The binder covers a surface formed by a target helix, with exposed aromatic and leucine side chains, and the neighbouring strand near the target's N-terminus. The target is a GCN5-related N-acetyltransferase from Desulfuromonadia, and the binder is a helical, 87-residue minibinder.

Target sequence: MKDLSVARLAKSDAAALSRLLSSDSNDYKQYFIPFDADEKSLAVRLGSVVQDRYWGIGFGNILIGLFMLRGFDEGYQRPSFGVYISHAYSGKGLARFALEYCISWCRLNGIDRMMLKVHPENHYARKTYEDAGFVPVEICRRTGHTIMERRWSER

Starting binder: MIDEILEELKEALEKLLKKYDDNYSGGDDAFIKFFALYFELELFYEYAKENGDEKNAKKAKELMEIVKKFLKEIEEEENEEEEEEEN

A model of the two together, with the target as the first chain:
Amino acid sequence: MKDLSVARLAKSDAAALSRLLSSDSNDYKQYFIPFDADEKSLAVRLGSVVQDRYWGIGFGNILIGLFMLRGFDEGYQRPSFGVYISHAYSGKGLARFALEYCISWCRLNGIDRMMLKVHPENHYARKTYEDAGFVPVEICRRTGHTIMERRWSER
Amino acid sequence: MIDEILEELKEALEKLLKKYDDNYSGGDDAFIKFFALYFELELFYEYAKENGDEKNAKKAKELMEIVKKFLKEIEEEENEEEEEEEN
Repeated sequence: MKDLSVARLAKSDAAALSRLLSSDSNDYKQYFIPFDADEKSLAVRLGSVVQDRYWGIGFGNILIGLFMLRGFDEGYQRPSFGVYISHAYSGKGLARFALEYCISWCRLNGIDRMMLKVHPENHYARKTYEDAGFVPVEICRRTGHTIMERRWSER
Repeated sequence: MIDEILEELKEALEKLLKKYDDNYSGGDDAFIKFFALYFELELFYEYAKENGDEKNAKKAKELMEIVKKFLKEIEEEENEEEEEEEN
């Protein structure tokens, strides 16, 4: 029996993704939305991916999380990880799972490092990433977010 | 490199099974750990299939079935406890 699921998001998932990204309070989501949550915009985004990866976490028939690796389609060799978990399902280890899943994906695909951006006031997320071996390496000049990176050992 | 990743996943499963074989108390932590391993194995399985590596795909599938059986046992124990509470 599967209460939780993981699958790549397709254009047809745009409505569910829009609901996920629009449902929580502005305070909860103020640090996490890297792109427009409008359904039409999401359908275009999901339908235009080539190498970038968008995954969803489902609970039953409800989308409760999004995680992604972006940057490949813009020519970057170091992908940027992003994750958003519905507030109702936060604190259960799902973001850490998504992070580890993407690390495994990168290893299988010959990619030796991953980055992410975290708002300096998002202390919970920062702690999670530090515990997973990410270290701050830069400040994004455009947004003020901390850029964190992890390289994984071949040993 | 690919064989090393599968061996790491197999070792992780063996450790998780040993830890919970005699001491399983239930709860979200155990379920999430097996759930995570299932989807990492699925990721490996799909990669192996795409590359025509039928031997490693079969090994990954066998490990996934072991994890799936354990997840079902956890859910069945939780369902039995819920039915008893209804009485």

None of these binders has been made or assayed; all structures and binding effects are computed. Each step mutates the parent sequence, meaning the best design so far. Target residues are labelled as such; all others belong to the binder.

## Step 1: Glu75Asp

Is the effect of Glu75Asp on affinity positive, negative, or null?

Prediction: Null. In helix 3, Glu75 hydrogen-bonds to the backbone of target Met1 but lies near the like charge of target Asp3. The shorter aspartate rests against target Lys2 instead, perhaps giving up an attraction and a repulsion together. Glu75 stays.

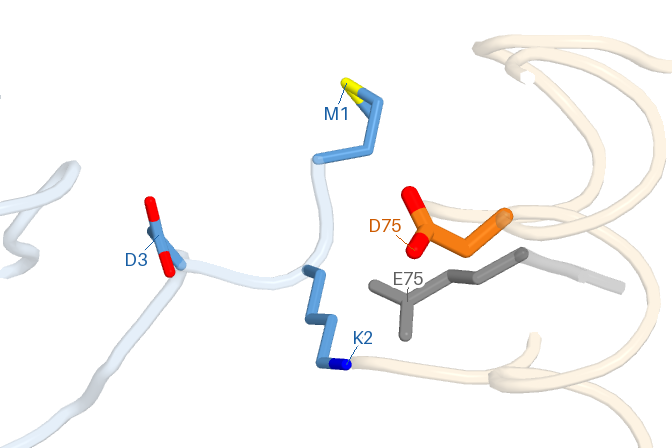
Glu75Asp, with the old side chain gray, the new one orange, and target Met1, Lys2 and Asp3 blue. Here and below, any dashes link polar atoms that lie close in one sampled model; only those that persist from model to model count as bonds in the text.

## Step 2: Glu8Ala

Does the Glu8Ala variant retain, exceed, or fall short of the parent sequence's binding?

Prediction: Falls short of it. Glu8, in helix 1, forms a salt bridge with target Arg107, whereas alanine makes no lasting contact. Losing the charge pair probably explains the decline, and Glu8 stays.

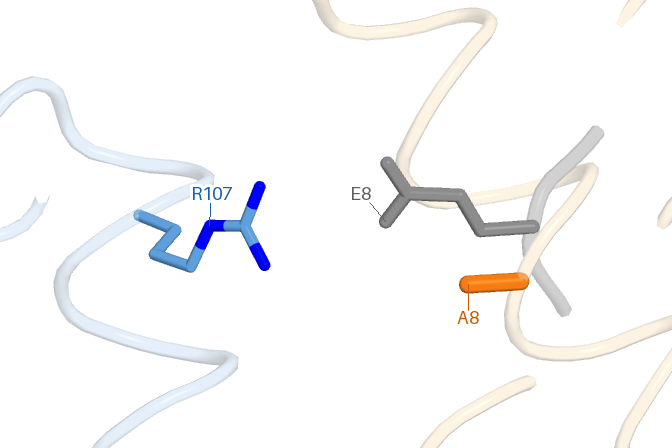
Glu8Ala beside target Arg107.

## Step 3: Phe39His

How does Phe39His look for binding?

Prediction: Promising; binding improves. In helix 2, Phe39 lies against target Ser5, Val6, Phe97 and Tyr101. Histidine keeps all but the serine contact, and its polar ring may better suit the strand's edge. Elsewhere, Asp28 gains contact with target Met1 and a salt bridge to target Lys92, while Phe31 reaches target Lys2. His39 is carried forward.

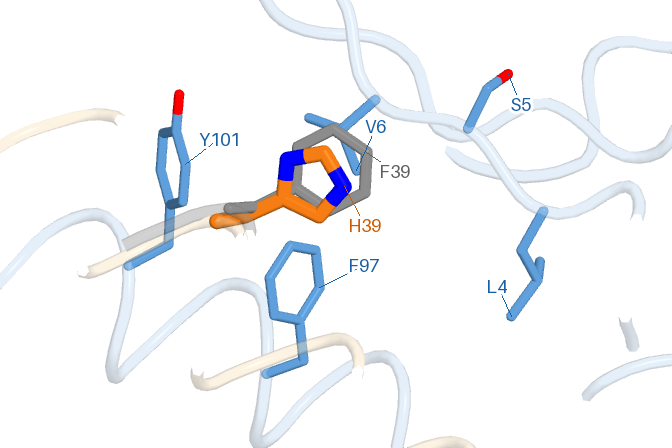
Phe39His with target Ser5, Val6, Phe97 and Tyr101.

## Step 4: Tyr47Val

Is binding preserved, improved, or reduced following Tyr47Val?

Prediction: Preserved. Tyr47, in helix 2, leans on target Leu108, which the smaller valine only grazes. Close packing from this position therefore seems dispensable. The parent sequence is unchanged.

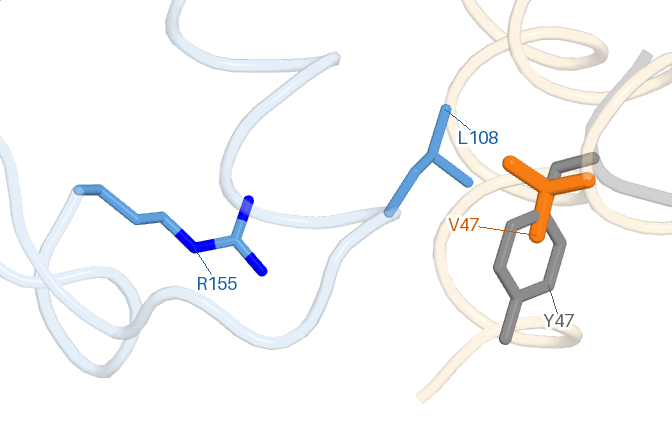
Tyr47Val with target Leu108 and Arg155.

## Step 5: Phe31Ala

Does Phe31Ala have a positive, negative, or null effect on affinity?

Prediction: Null. The helix 2 ring touches target Met1, Lys2 and Leu4, while alanine reaches only the methionine. Ile32 and Glu40 also lose packing against target Leu94 and Ser104, respectively. The contacts do not explain why these losses are tolerated. Phe31 stays.

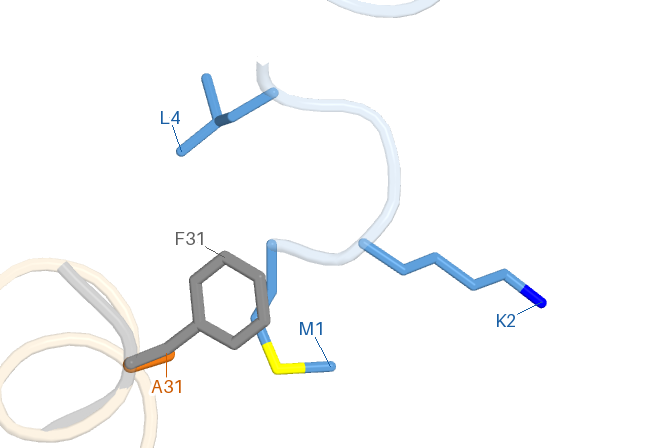
Phe31Ala with target Met1, Lys2 and Leu4.

## Step 6: Ala36Leu and Phe44Val

With Ala36Leu and Phe44Val, does binding match, exceed, or fall short of the parent sequence's?

Prediction: Exceeds it. In helix 2, Ala36 touches only target Phe97, but leucine extends to target Glu100 and Tyr101 too. Val44 keeps the phenylalanine's contact with target Leu108, while Ile32 and Glu40 lose some packing. Leucine plausibly fills space against the target helix, although neither mutation is tested alone. Both are carried forward.

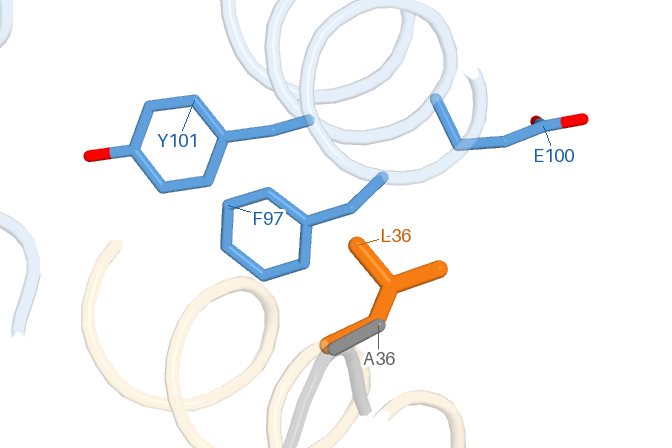
Ala36Leu with target Phe97, Glu100 and Tyr101.

## Step 7: Asp28Glu and Leu36Phe

How do Asp28Glu and Leu36Phe together look for binding?

Prediction: Very poor; binding deteriorates sharply. Position 28, in helix 2, trades contact with target Met1 for a salt bridge to target Lys92. Phe36 keeps target Phe97 but leaves target Glu100 and Tyr101 for target Leu94. Phe35, Glu40 and Val44 also lose packing. The bulky ring may unseat helix 2, but its effect cannot be separated from that of Glu28. Neither is kept.

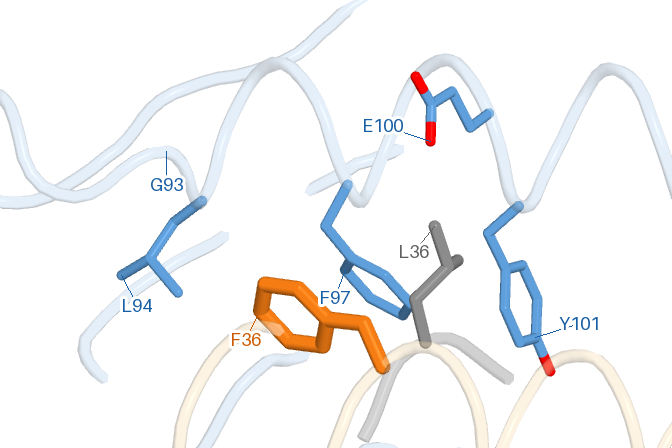
Leu36Phe with target Leu94, Phe97, Glu100 and Tyr101.

## Step 8: Ile5Asp

Following Ile5Asp, is binding preserved, improved, or reduced?

Prediction: Reduced. Ile5, in helix 1, sits against target Arg107 and Leu108. Aspartate keeps only the leucine contact and adds a salt bridge to target Arg155, which probably cannot repay the cost of replacing hydrophobic packing with a charge. Ile5 stays.

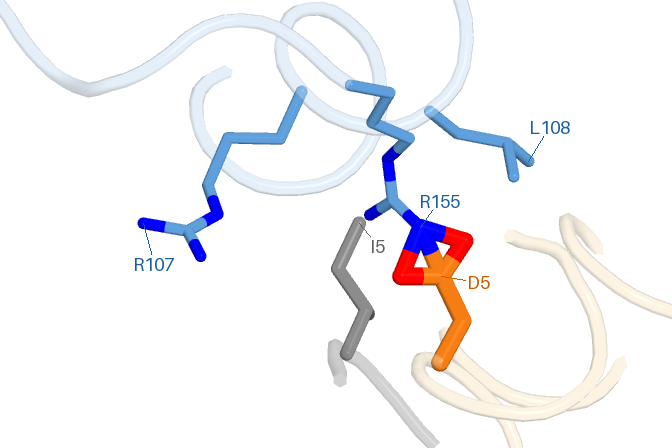
Ile5Asp with target Arg107, Leu108 and Arg155.

## Step 9: Phe35Asn

Is the effect of Phe35Asn on affinity positive, negative, or null?

Prediction: Positive. Phe35, in helix 2, covers target Leu4, Ser5, Val6 and Phe97. Asparagine touches only target Leu4, but hydrogen-bonds to its backbone. Among other shifts, Phe31 moves from target Lys2 to target Asp3 and Phe59, and Glu4 meets target Arg155. A smaller polar residue may let the binder settle better against the strand. Asn35 is carried forward.

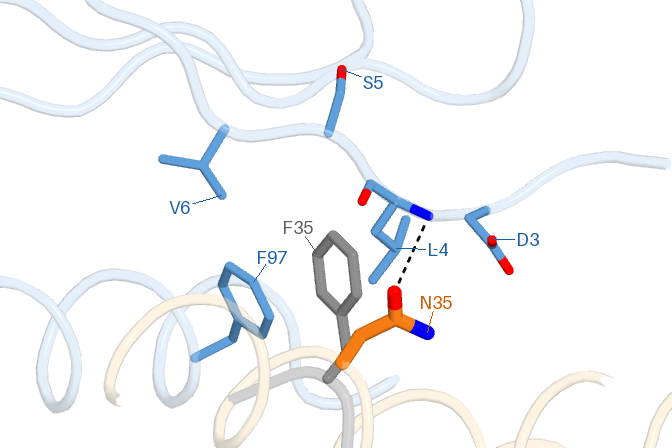
Phe35Asn with target Leu4, Ser5, Val6 and Phe97.

## Step 10: His39Tyr

Does the His39Tyr variant retain, exceed, or fall short of the parent sequence's binding?

Prediction: Retains it. His39 now hydrogen-bonds to the backbone of target Leu4 and touches target Ser5, Val6 and Tyr101. Tyrosine does likewise, although Asn35 loses its hydrogen bond. Both rings offer a donor that phenylalanine lacks, which may explain their equivalence. His39 stays.

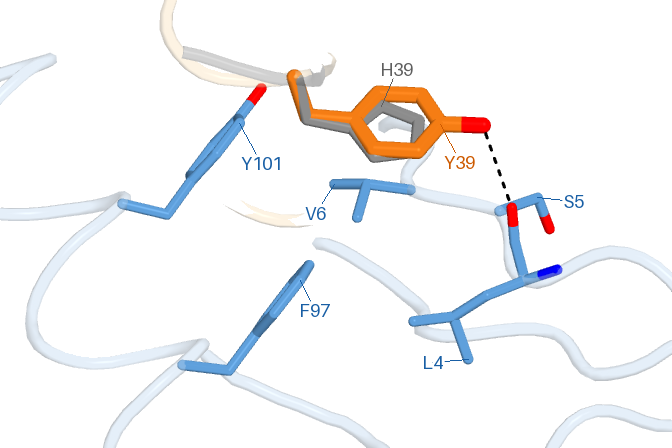
His39Tyr with target Leu4, Ser5, Val6 and Tyr101.

## Step 11: Glu4Arg and Glu40Gln

How does pairing Glu4Arg with Glu40Gln look for binding?

Prediction: Unremarkable, with binding unchanged. Glu4, in helix 1, rests on target Arg155, whereas arginine merely brushes that region. In helix 2, Gln40 packs less but keeps the glutamate's hydrogen bond to target Ser104, suggesting that the charge is unnecessary. Neither mutation is kept.

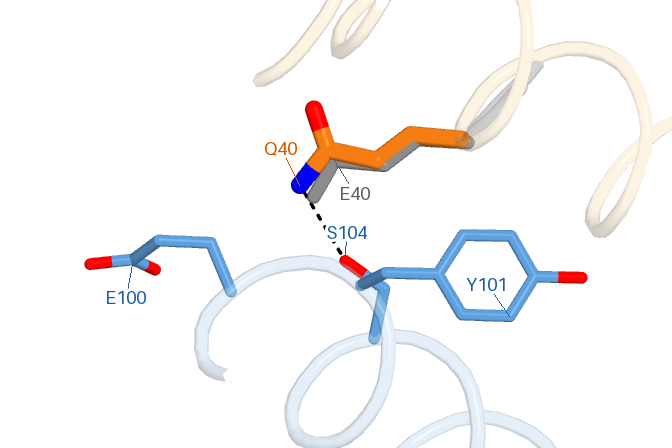
Glu40Gln with target Glu100, Tyr101 and Ser104.

## Step 12: His39Tyr and Glu73Lys

Is binding preserved, improved, or reduced following His39Tyr with Glu73Lys?

Prediction: Preserved. Tyrosine again reproduces the histidine's contacts while the Asn35 hydrogen bond disappears. Position 73, in helix 3, has no stable target contact with either charge, so the reversal probably matters little. The parent sequence stands.

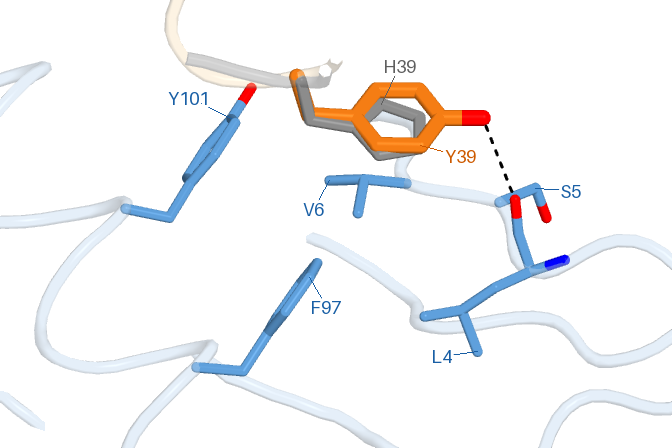
His39Tyr with target Leu4, Val6, Phe97 and Tyr101.

## Step 13: Ser25Ile and Asn35Ser

Is the joint effect of Ser25Ile and Asn35Ser on affinity positive, negative, or null?

Prediction: Null. Neither residue at loop position 25 steadily engages the target. Ser35 still touches target Leu4 but lacks the backbone hydrogen bond, hinting that small size or polarity matters more here than that bond. Neither mutation is kept.

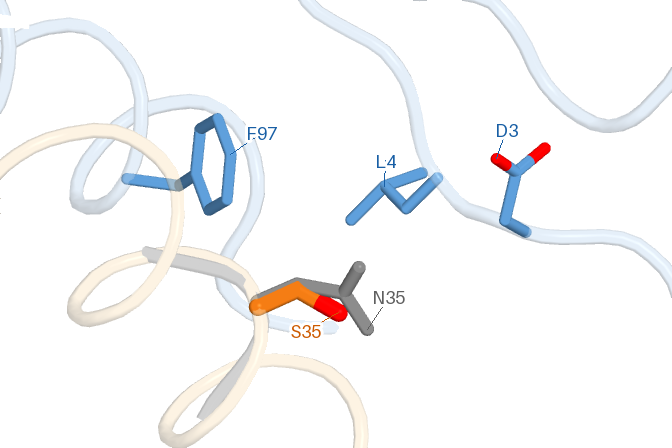
Asn35Ser with target Asp3, Leu4 and Phe97.

## Step 14: Lys15Arg

Does the Lys15Arg variant retain, exceed, or fall short of the parent sequence's binding?

Prediction: Retains it. This helix 1 mutation conserves charge, and neither side chain makes lasting target contact. Glu4 parts from target Arg155 at no apparent cost. Lys15 stays.

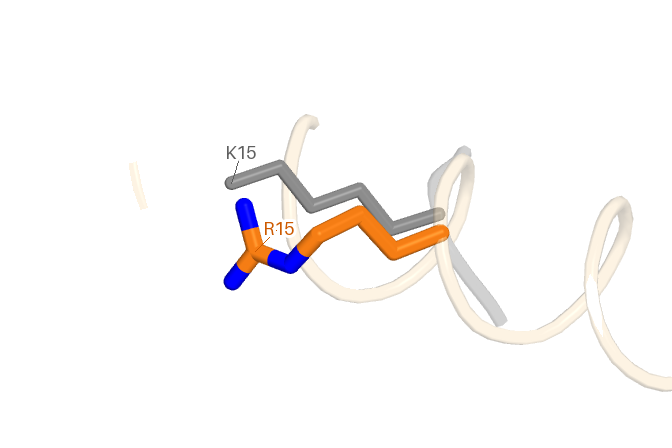
Lys15Arg, with no target residue near enough to be drawn.

## Step 15: Ile2Gln and Lys72Phe

How do Ile2Gln and Lys72Phe look for binding?

Prediction: Unremarkable; binding is about the same. In helix 1, isoleucine and glutamine alike only skim target Leu108. In helix 3, Phe72 loses the lysine's contact with target Met1, which seems peripheral. Neither mutation is kept.

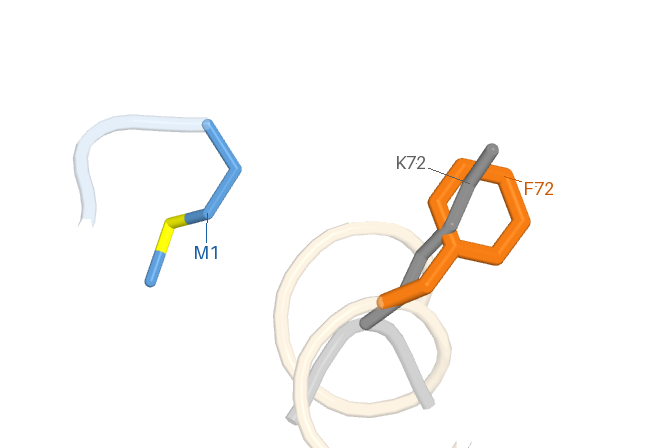
Lys72Phe with target Met1.

## Step 16: Phe31Asn

Is binding preserved, improved, or reduced following Phe31Asn?

Prediction: Reduced. Phe31 now nestles against target Asp3, Leu4 and Phe59, while asparagine scarcely reaches target Lys2. Asn35 and His39 both lose their hydrogen bonds to target Leu4. Since alanine is tolerated in step 5, the ring may matter only after Phe35Asn, or asparagine may be especially unsuitable here. Phe31 stays.

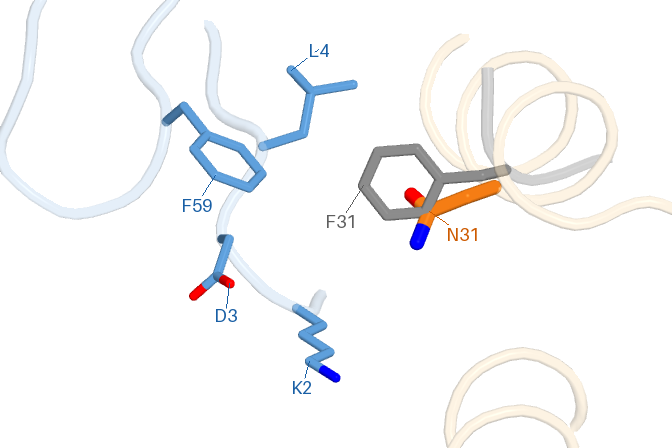
Phe31Asn with target Lys2, Asp3, Leu4 and Phe59.

## What this target wants

The best design combines Phe35Asn, Ala36Leu, Phe39His and Phe44Val, and is predicted to bind far better than the starting binder.

Final binder: MIDEILEELKEALEKLLKKYDDNYSGGDDAFIKFNLLYHELELVYEYAKENGDEKNAKKAKELMEIVKKFLKEIEEEENEEEEEEEN

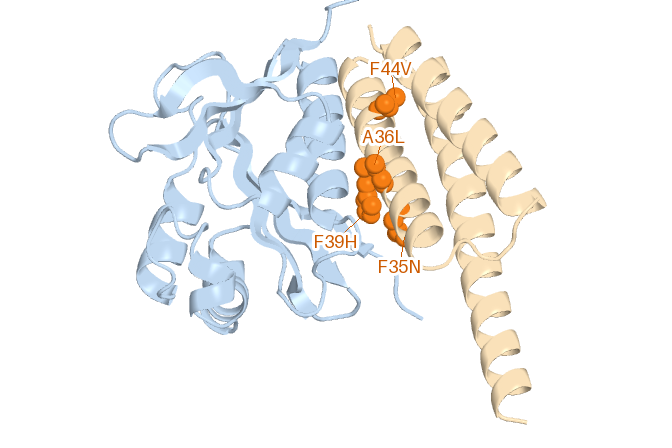
The final complex, with the target pale blue, the binder pale orange, and side chains that differ from the start as orange spheres.

Helix 2 carries most of the modelled interface. Along the target strand, the predictions favor a small polar residue at binder position 35 and a hydrogen-bonding ring, histidine or tyrosine, at 39, accompanied by phenylalanine at 31. Against the target helix, they favor Leu36 together with Val44, and accept glutamate or glutamine at 40. Leu43 sits against target Tyr101, Ser104 and Trp105 but is never varied. In helix 1, they favor hydrophobic Ile5 beside target Leu108 and acidic Glu8 opposite target Arg107.

The predictions argue against aspartate at 5, alanine at 8, asparagine at 31 and, most strongly, Glu28 combined with Phe36. The mutations tried at positions 2, 4, 15, 25, 47, 72, 73 and 75 leave expected binding about the same.